# Fitting a nanobody to the proline-rich loop of an AtzH-like protein

Proline marked this site more than any other residue. The target, an AtzH-like domain-containing protein from Actinoplanes, displayed a loop with two proline pairs separated by a leucine. Near it lay a loop containing tyrosine, glycine and serine, and a hydrophobic patch. The binder was a nanobody (VHH) of 121 residues.

Target sequence: MDADVIAEVGTAFEAYEKALIRNDVDAIIGFFAGDAVRYGLADMQIGLEEQRRWRLAQPPLPPGRRLKDTIIQAYGPDVAVVNTLFGYPGSEVLGRQSQTWVRLPEGWRIVAAHVSEPRGQPT

Starting nanobody: QVQLVETGGGLVQPGGSLRLSCAASGFTISDRYTGWARQVPGKGLEWVSYIEPDGNIDYQDSVKGRFTISRDNAKSTVYLQMNSLKPEDTAVYYCATFKFLPFSLNYEKSWGQGTQVTVSS

The two are predicted to dock like this:
């Protein structure tokens, strides 16, 4: 049922976010499908090898990442979409993260991810 | 301009203690995130502890209760007191600072050269 899917994906998403904050590259990669496509703020990766290489070369995210207005939508028993805002205490800008999760034989996996930010405000 | 220099690393037995120091220059340390990250060989760099610009302090779960971060704004120095050290704490420890760019999620970051901490019997 949709409530069960939302709860399962919510748990997986929380574990993903913890791994992301720790910069635990092996754990982060484990949440993605083998052919996943990820568009970051200024980067993109197709497949796990590209993502692992990129994440090992990057410093960790700034500390204090917080999420806001997380929405999980179920589309049948095997597909969900997670959308959230995220921010940091030192910035007034909220980023946007969208992820498509699918239930694969190995568990729930991200198949597509996109991160963006709104354009700066004129001063 | 921005410089961060770590000292205080070394070899210590499990259960021992070390105190890391980070001398900062080129900025006011209370105006930025400042803190400590570590890198175990073959793994990504992970945050250990940090002080936010507003003075809030946080710790990675695995070091909570054992490590204490502090700063001395007059000396432009950040410290990490590490107690009850374990073999899994073995890493290169880096001092770091971050400042977000205006109207952006992009940020400037600076890292020190690192200091080795080895916990081995």

All structures and binding effects described here were computed rather than measured, and may be mistaken. Residues were numbered sequentially along each chain, not by an antibody scheme.

In the starting model, the nanobody surrounded the target's Pro59 to Pro63 with framework residues Leu45, Trp47 and Trp111, Tyr33 of CDR1, Tyr50 of CDR2, and Phe98, Phe100, Tyr107 and Lys109 of CDR3. Further along CDR3, Leu105 rested on the target's Leu41, Phe86, Val93 and Glu117. Each trial mutated the best design so far, the incumbent, and was compared with it.

## The proline loop and the tip of CDR3

Trial 1 combined Tyr33Gln, Tyr50Lys and Phe100Tyr, and was expected to reduce affinity sharply. Both original tyrosines had lain against the target's Pro63, with Tyr50 also hydrogen bonding to the backbone of Gly64, while Phe100 had touched Pro62, Tyr88, Gly90 and Ser91. The variant could not be placed reliably. Aromatic faces suit proline rings, so flexible polar replacements may have cost that fit, although the new hydroxyl at position 100 could also have interfered.

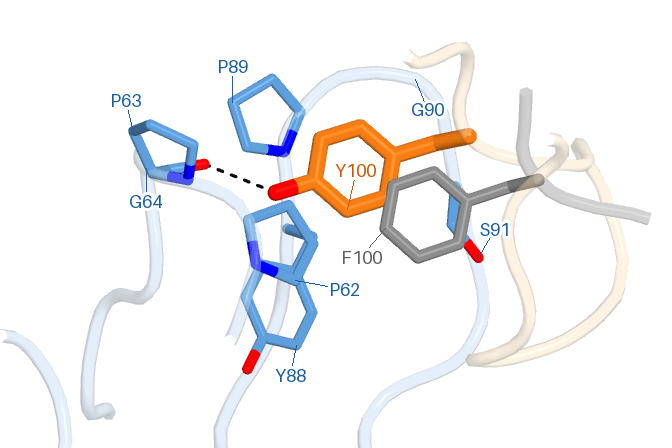
Phe100Tyr near the target's Pro62, Tyr88, Gly90 and Ser91, with the old side chain gray, the new one orange and target residues blue. The close-ups each come from a single predicted structure, whose polar contacts are dashed; a bond that most other predictions lack is treated as absent in the text.

With Pro102Leu in trial 2, the modelled interaction got stronger. The binder's proline, in CDR3, had made no lasting contact. Leucine leaned on the target's Glu92 and formed a main-chain hydrogen bond with it, while the binder's Phe103 left the target's Gln121. Proline restricts the backbone and lacks an amide hydrogen, so its removal plausibly let the loop settle against the target. This variant became the incumbent.

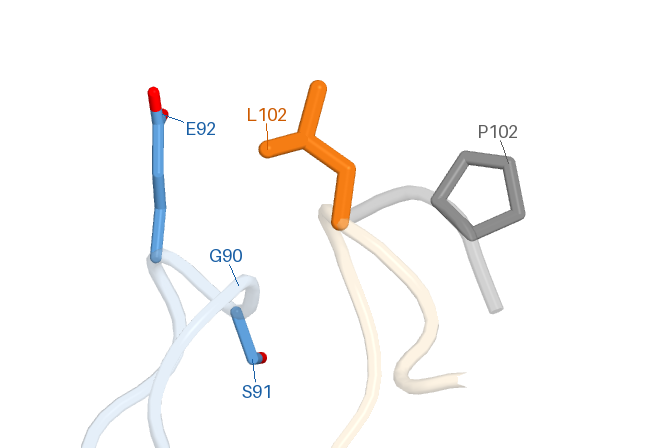
Pro102Leu beside the target's Gly90, Ser91 and Glu92, with the old binder laid onto the new pose.

Trial 3, with Tyr50Glu, Leu102Met and Tyr107Ile, underperformed badly in silico and gave no dependable pose. The binder's Tyr50 and Tyr107 had covered the target's Pro63 and Pro62, and Leu102 had met Glu92. Removing both rings and putting a charge beside a proline seemed more disruptive than exchanging leucine for methionine, but the effects were not separated.

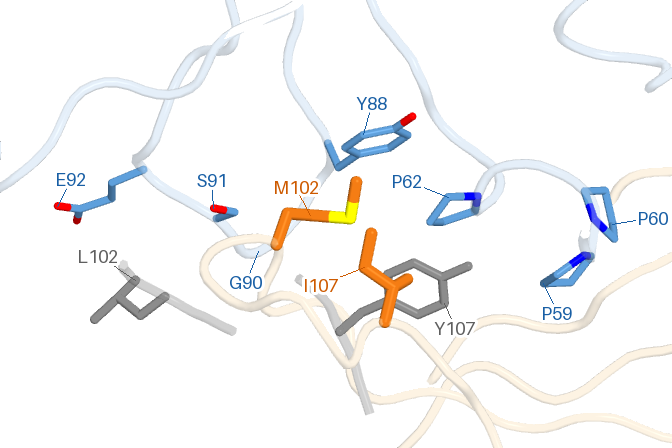
Leu102Met and Tyr107Ile laid onto the earlier pose, near the target's Pro60, Pro62, Ser91 and Glu92.

Trial 4 introduced Phe98Trp, Phe100Leu and Leu105Pro, and predicted affinity fell steeply. The binder's Phe98 had spanned the target's Pro62 and Pro63, and Phe100 had linked Pro62 to the Tyr88 loop. Leu105 had occupied the hydrophobic patch, its backbone hydrogen bonded to the target's Glu117. No convincing complex emerged. Proline could neither reach as far as leucine nor donate a backbone hydrogen bond, which offered one explanation among several.

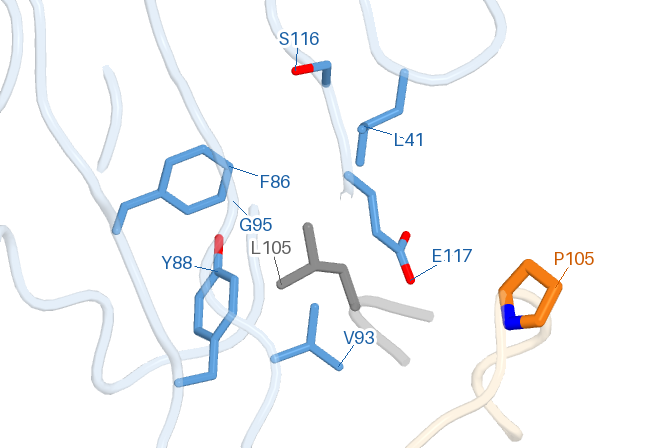
Leu105Pro laid onto the earlier pose, among the target's Leu41, Phe86, Val93 and Glu117.

## Around the target's Pro63 and Ser91

Tyr33Leu, Tyr50His and Lys109Ile together outperformed the incumbent in silico in trial 5. The smaller Leu33 and His50 still sat against the target's Pro63, and Ile109 grazed Pro59 and Pro60, where lysine had only brushed Pro59. The binder's Glu52 gained a salt bridge with the target's Arg66, Phe103 returned to Gln121, and Tyr107 reached Tyr88. The binder's Lys43 lost a salt bridge with the target's Asp26, and Trp111 left Pro59. Less bulk around Pro63 may have allowed better seating, though no mutation could be credited alone. All three were carried forward.

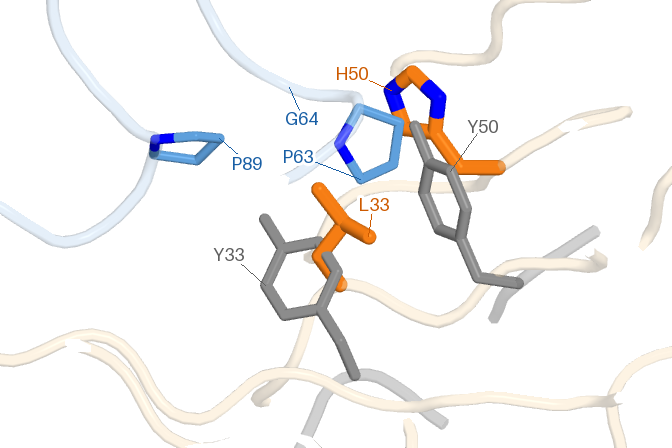
Tyr33Leu and Tyr50His around the target's Pro63, Gly64 and Pro89.

In trial 6, His50Tyr, Phe100Ala and Ser104Gly made the modelled interaction much weaker, leaving no trustworthy pose. Tyrosine at position 50 had been tolerated earlier, so suspicion fell more on CDR3. Alanine removed the ring that had touched the target's Pro62, Tyr88, Pro89 and Gly90, and glycine may have loosened a backbone that had hydrogen bonded to the target's Ser91.

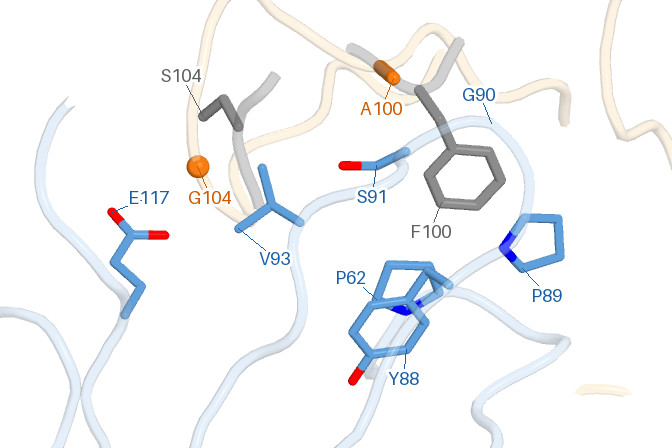
Phe100Ala and Ser104Gly near the target's Pro62, Tyr88, Gly90 and Ser91.

Trial 7 tested Ser104Asn alone, which was expected to reduce affinity. Serine's backbone bond to the target's Ser91 disappeared, and asparagine only skimmed Ser91, Val93 and Glu117. The binder's Leu101 and Leu102 also lost backbone bonds to Ser91. Its Phe100 shifted from the target's Pro89 to Ser91, and Phe103 picked up Gly120. The larger side chain apparently displaced the turn without earning a firm contact of its own.

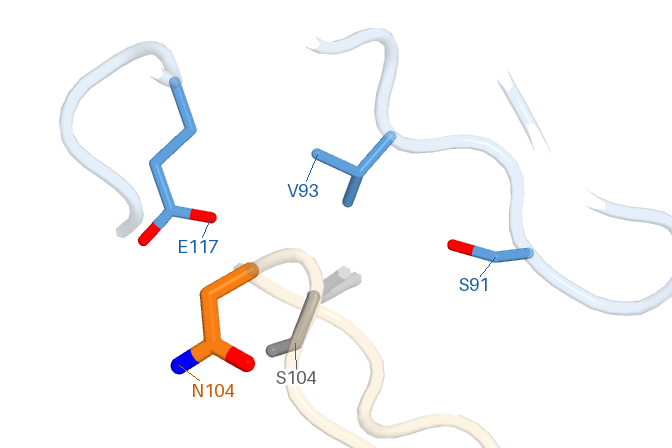
Ser104Asn beside the target's Ser91, Val93 and Glu117.

His50Leu, the sole mutation of trial 8, underperformed by a wide margin in silico. Leucine lay against the target's Pro63 just as histidine had, and the binder's Leu105 even added a contact with the target's Gly95. The contacts therefore did not explain the loss. Since histidine and tyrosine had both served here, a flat ring with a polar group may have mattered.

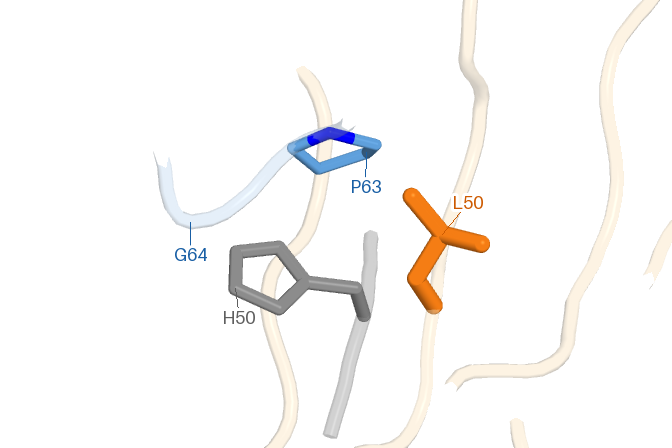
His50Leu next to the target's Pro63 and Gly64.

## The CDR3 turn and its neighbours

Trial 9 brought Leu101Ala, Leu102Glu and Phe103Tyr, and was expected to enhance affinity. Ala101 gave up leucine's backbone bond to the target's Ser91. Glu102 lost the bonds to Ser91 and Glu92 and merely brushed Val93, whereas Tyr103 covered Gly120 as well as Gln121. The binder's Phe100 moved from the target's Pro89 to Ser91, Ser104 lost its bond to Ser91, and Leu105 left Tyr88.

With so much lost, the contacts accounted poorly for the gain. The tyrosine's broader contact or the removal of exposed leucines might have contributed, and the backbone bonds to the target's Ser91 were evidently dispensable in this setting. The triple mutant became the incumbent.

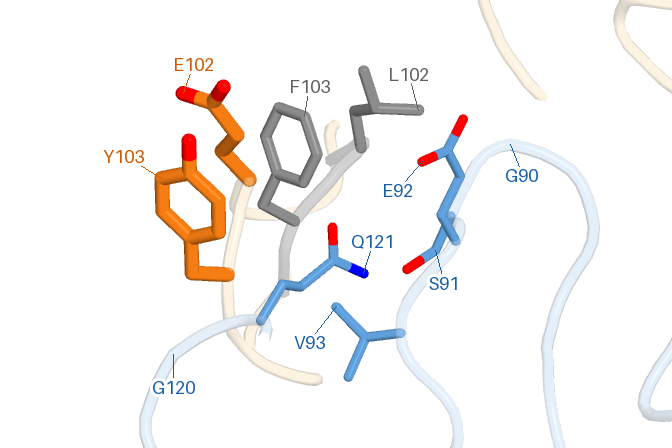
Phe103Tyr and Leu102Glu with the target's Ser91, Glu92, Val93, Gly120 and Gln121.

Pro53Thr, Phe98Ile and Glu102Leu left predicted affinity about the same in trial 10. In CDR2, Thr53 abandoned proline's contacts with the target's Pro89 and Gly90, while Ile98 kept phenylalanine's contacts with Pro62 and Pro63. Leu102 regained its bonds to the target's Ser91 and Glu92, and the backbones of Ala101 and Ser104 bonded to Ser91. The binder's Leu33 left the target's Pro89, and Phe100 traded Gly90 and Ser91 for Pro89. Gains and losses may have cancelled, and the incumbent stayed.

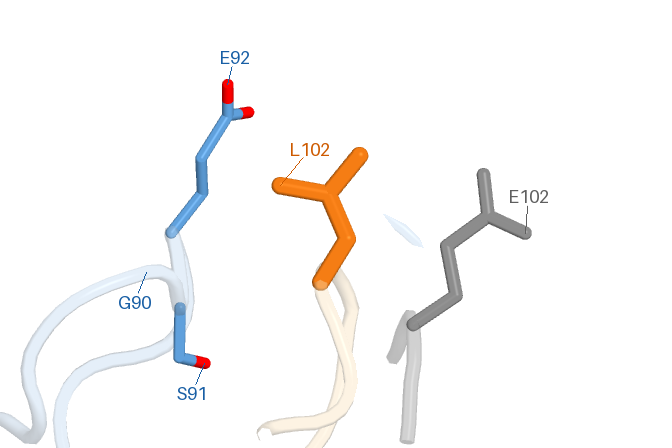
Glu102Leu alongside the target's Gly90, Ser91 and Glu92.

Trial 11 paired Thr34Met with the same Pro53Thr and Phe98Ile, and the modelled interaction was essentially unchanged. Neither threonine nor methionine at position 34 of CDR1 engaged the target steadily. Thr53 again lost the target's Pro89 and Gly90, Ile98 again held Pro62 and Pro63, and the binder's Tyr107 gained a hydrogen bond to the backbone of the target's Pro60. An aliphatic side chain thus seemed adequate at position 98, but these mutations were not kept.

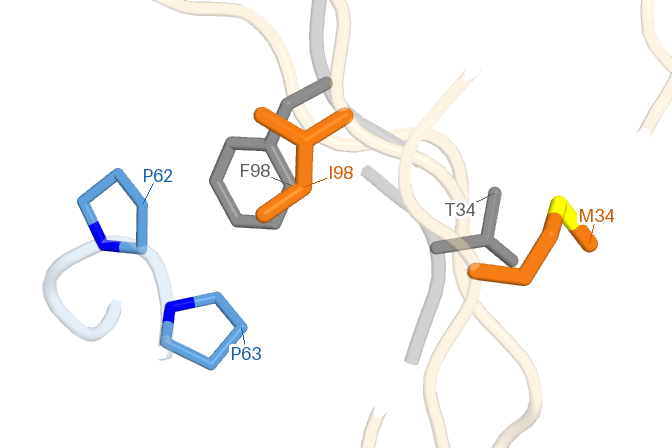
Phe98Ile and Thr34Met, shown with the target's Pro62 and Pro63.

## CDR3 at the target's Pro62 and the hydrophobic patch

The modelled interaction got weaker with Tyr107Trp in trial 12. Tyrosine had rested on the target's Pro62, and tryptophan touched both Pro62 and Leu61. The extra contact brought no benefit, perhaps because the larger ring fitted awkwardly against a stiff loop.

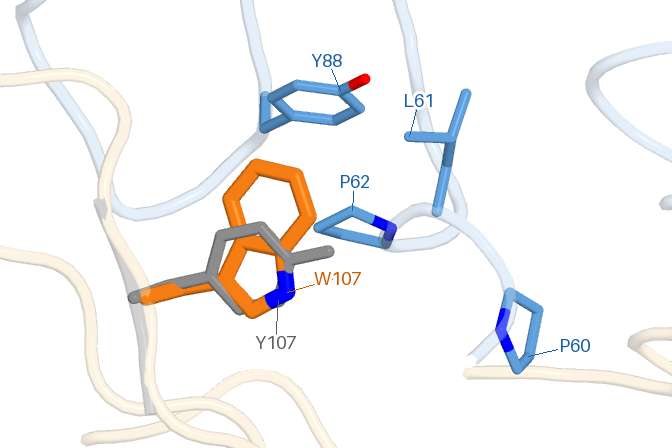
Tyr107Trp against the target's Pro60, Leu61 and Pro62.

Trial 13 combined Asn56Glu, Phe100Trp and Leu105Lys, which were expected to reduce affinity greatly. The binder's Asn56, in CDR2, had only grazed the target's Arg66, and without a credible pose no salt bridge from glutamate could be established. Tryptophan may have crowded the space between the target's Pro62 and Tyr88 that phenylalanine had filled. Lysine brought a charge to a position facing the target's Leu41, Phe86 and Val93, a probable cost despite nearby Glu117.

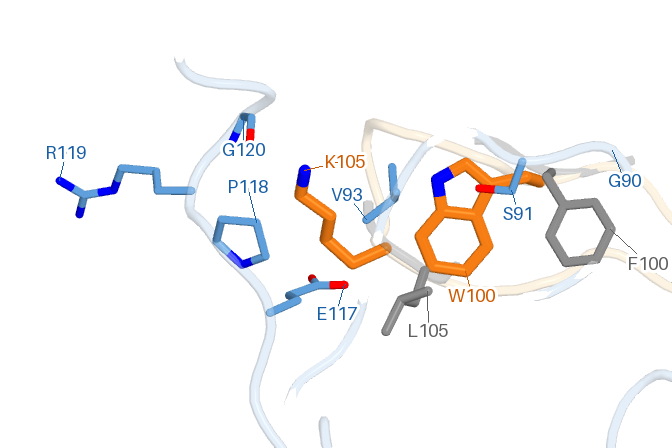
Leu105Lys and Phe100Trp laid onto the earlier pose, near the target's Gly90, Ser91, Val93 and Glu117.

Leu105Trp by itself, in trial 14, fell far below the incumbent in silico. Tryptophan kept leucine's contacts with the target's Leu41, Phe86, Val93, Gly95 and Glu117 and added Leu94 and Val115, but the backbone hydrogen bond to Glu117 was gone. The bulky ring probably pushed the main chain out of position, suggesting that this patch selected for size as well as hydrophobicity.

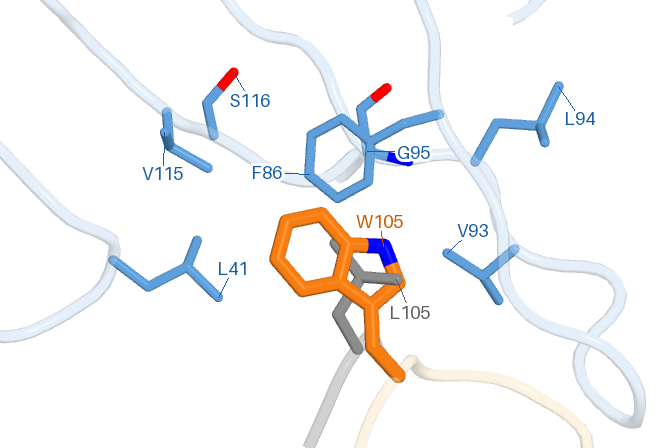
Leu105Trp among the target's Leu41, Phe86, Val93, Leu94, Gly95 and Val115.

Trial 15, with Leu33Phe, Phe100Ser and Ile109Met, underperformed in silico. Phe33 kept leucine's contacts with the target's Pro63 and Pro89, and Met109 touched Pro62 instead of Pro59. Ser100 stayed against the target's Gly90 and hydrogen bonded to the backbone of Pro89, but lost Pro62, Tyr88 and Ser91. The binder's Ala101 and Glu102 gained backbone bonds to the target's Ser91 and Glu92, and Phe98 reached Pro89, while Glu52 left Pro89 and Tyr103 left Gln121. The new polar contacts seemingly failed to replace the ring at position 100.

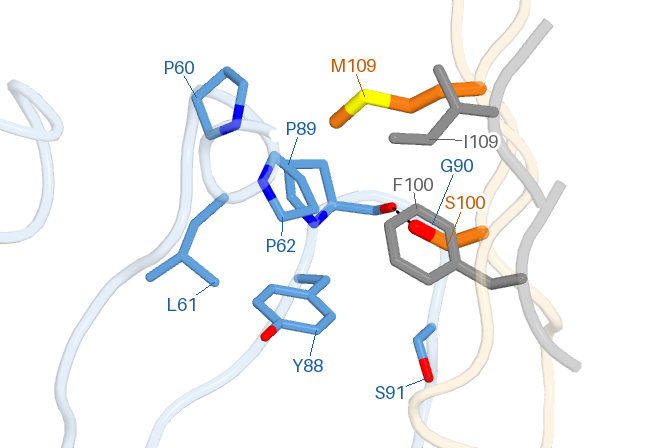
Phe100Ser and Ile109Met near the target's Pro60, Pro62, Tyr88, Pro89 and Gly90.

## The interface as a whole

The best design was that of trial 9, which differed from the start by Tyr33Leu, Tyr50His, Leu101Ala, Pro102Glu, Phe103Tyr and Lys109Ile. It far outperformed the starting nanobody in silico, although its interface was predicted with only moderate confidence.

Final nanobody: QVQLVETGGGLVQPGGSLRLSCAASGFTISDRLTGWARQVPGKGLEWVSHIEPDGNIDYQDSVKGRFTISRDNAKSTVYLQMNSLKPEDTAVYYCATFKFAEYSLNYEISWGQGTQVTVSS

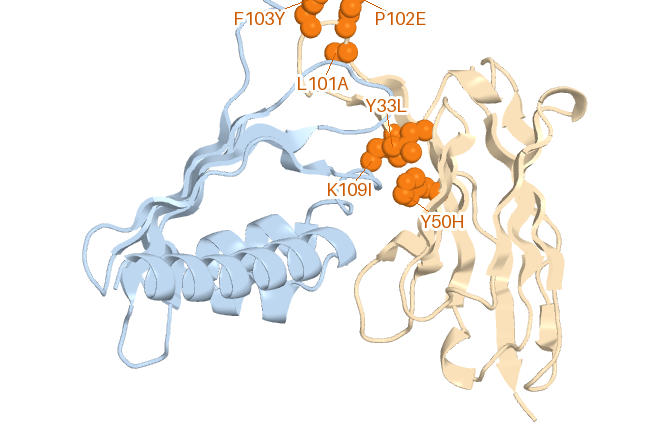
The final complex, with the target pale blue, the binder pale orange and side chains that differ from the start as orange spheres.

The predictions favored a close, largely nonpolar cover over the target's prolines. The framework's Leu45 and Trp47, never varied, supplied part of it. The rest came from leucine at binder position 33, histidine at 50, phenylalanine or isoleucine at 98, tyrosine at 107 and isoleucine at 109. Phe100 bridged the target's Pro62 and Tyr88, and every variant replacing it did worse, though always alongside other mutations. At the hydrophobic patch, the models favored Leu105 with its backbone bond to the target's Glu117.

Toward the edges, the favored design had the binder's Glu52 paired with the target's Arg66, a small serine at 104, no proline at 102, and tyrosine at 103 over the target's Gly120 and Gln121. The clearest things to avoid were leucine at 50, asparagine at 104 and tryptophan at 105 or 107. Added contacts and hydrogen bonds did not reliably raise predicted affinity, and a side chain of fitting size and shape appeared to count for more.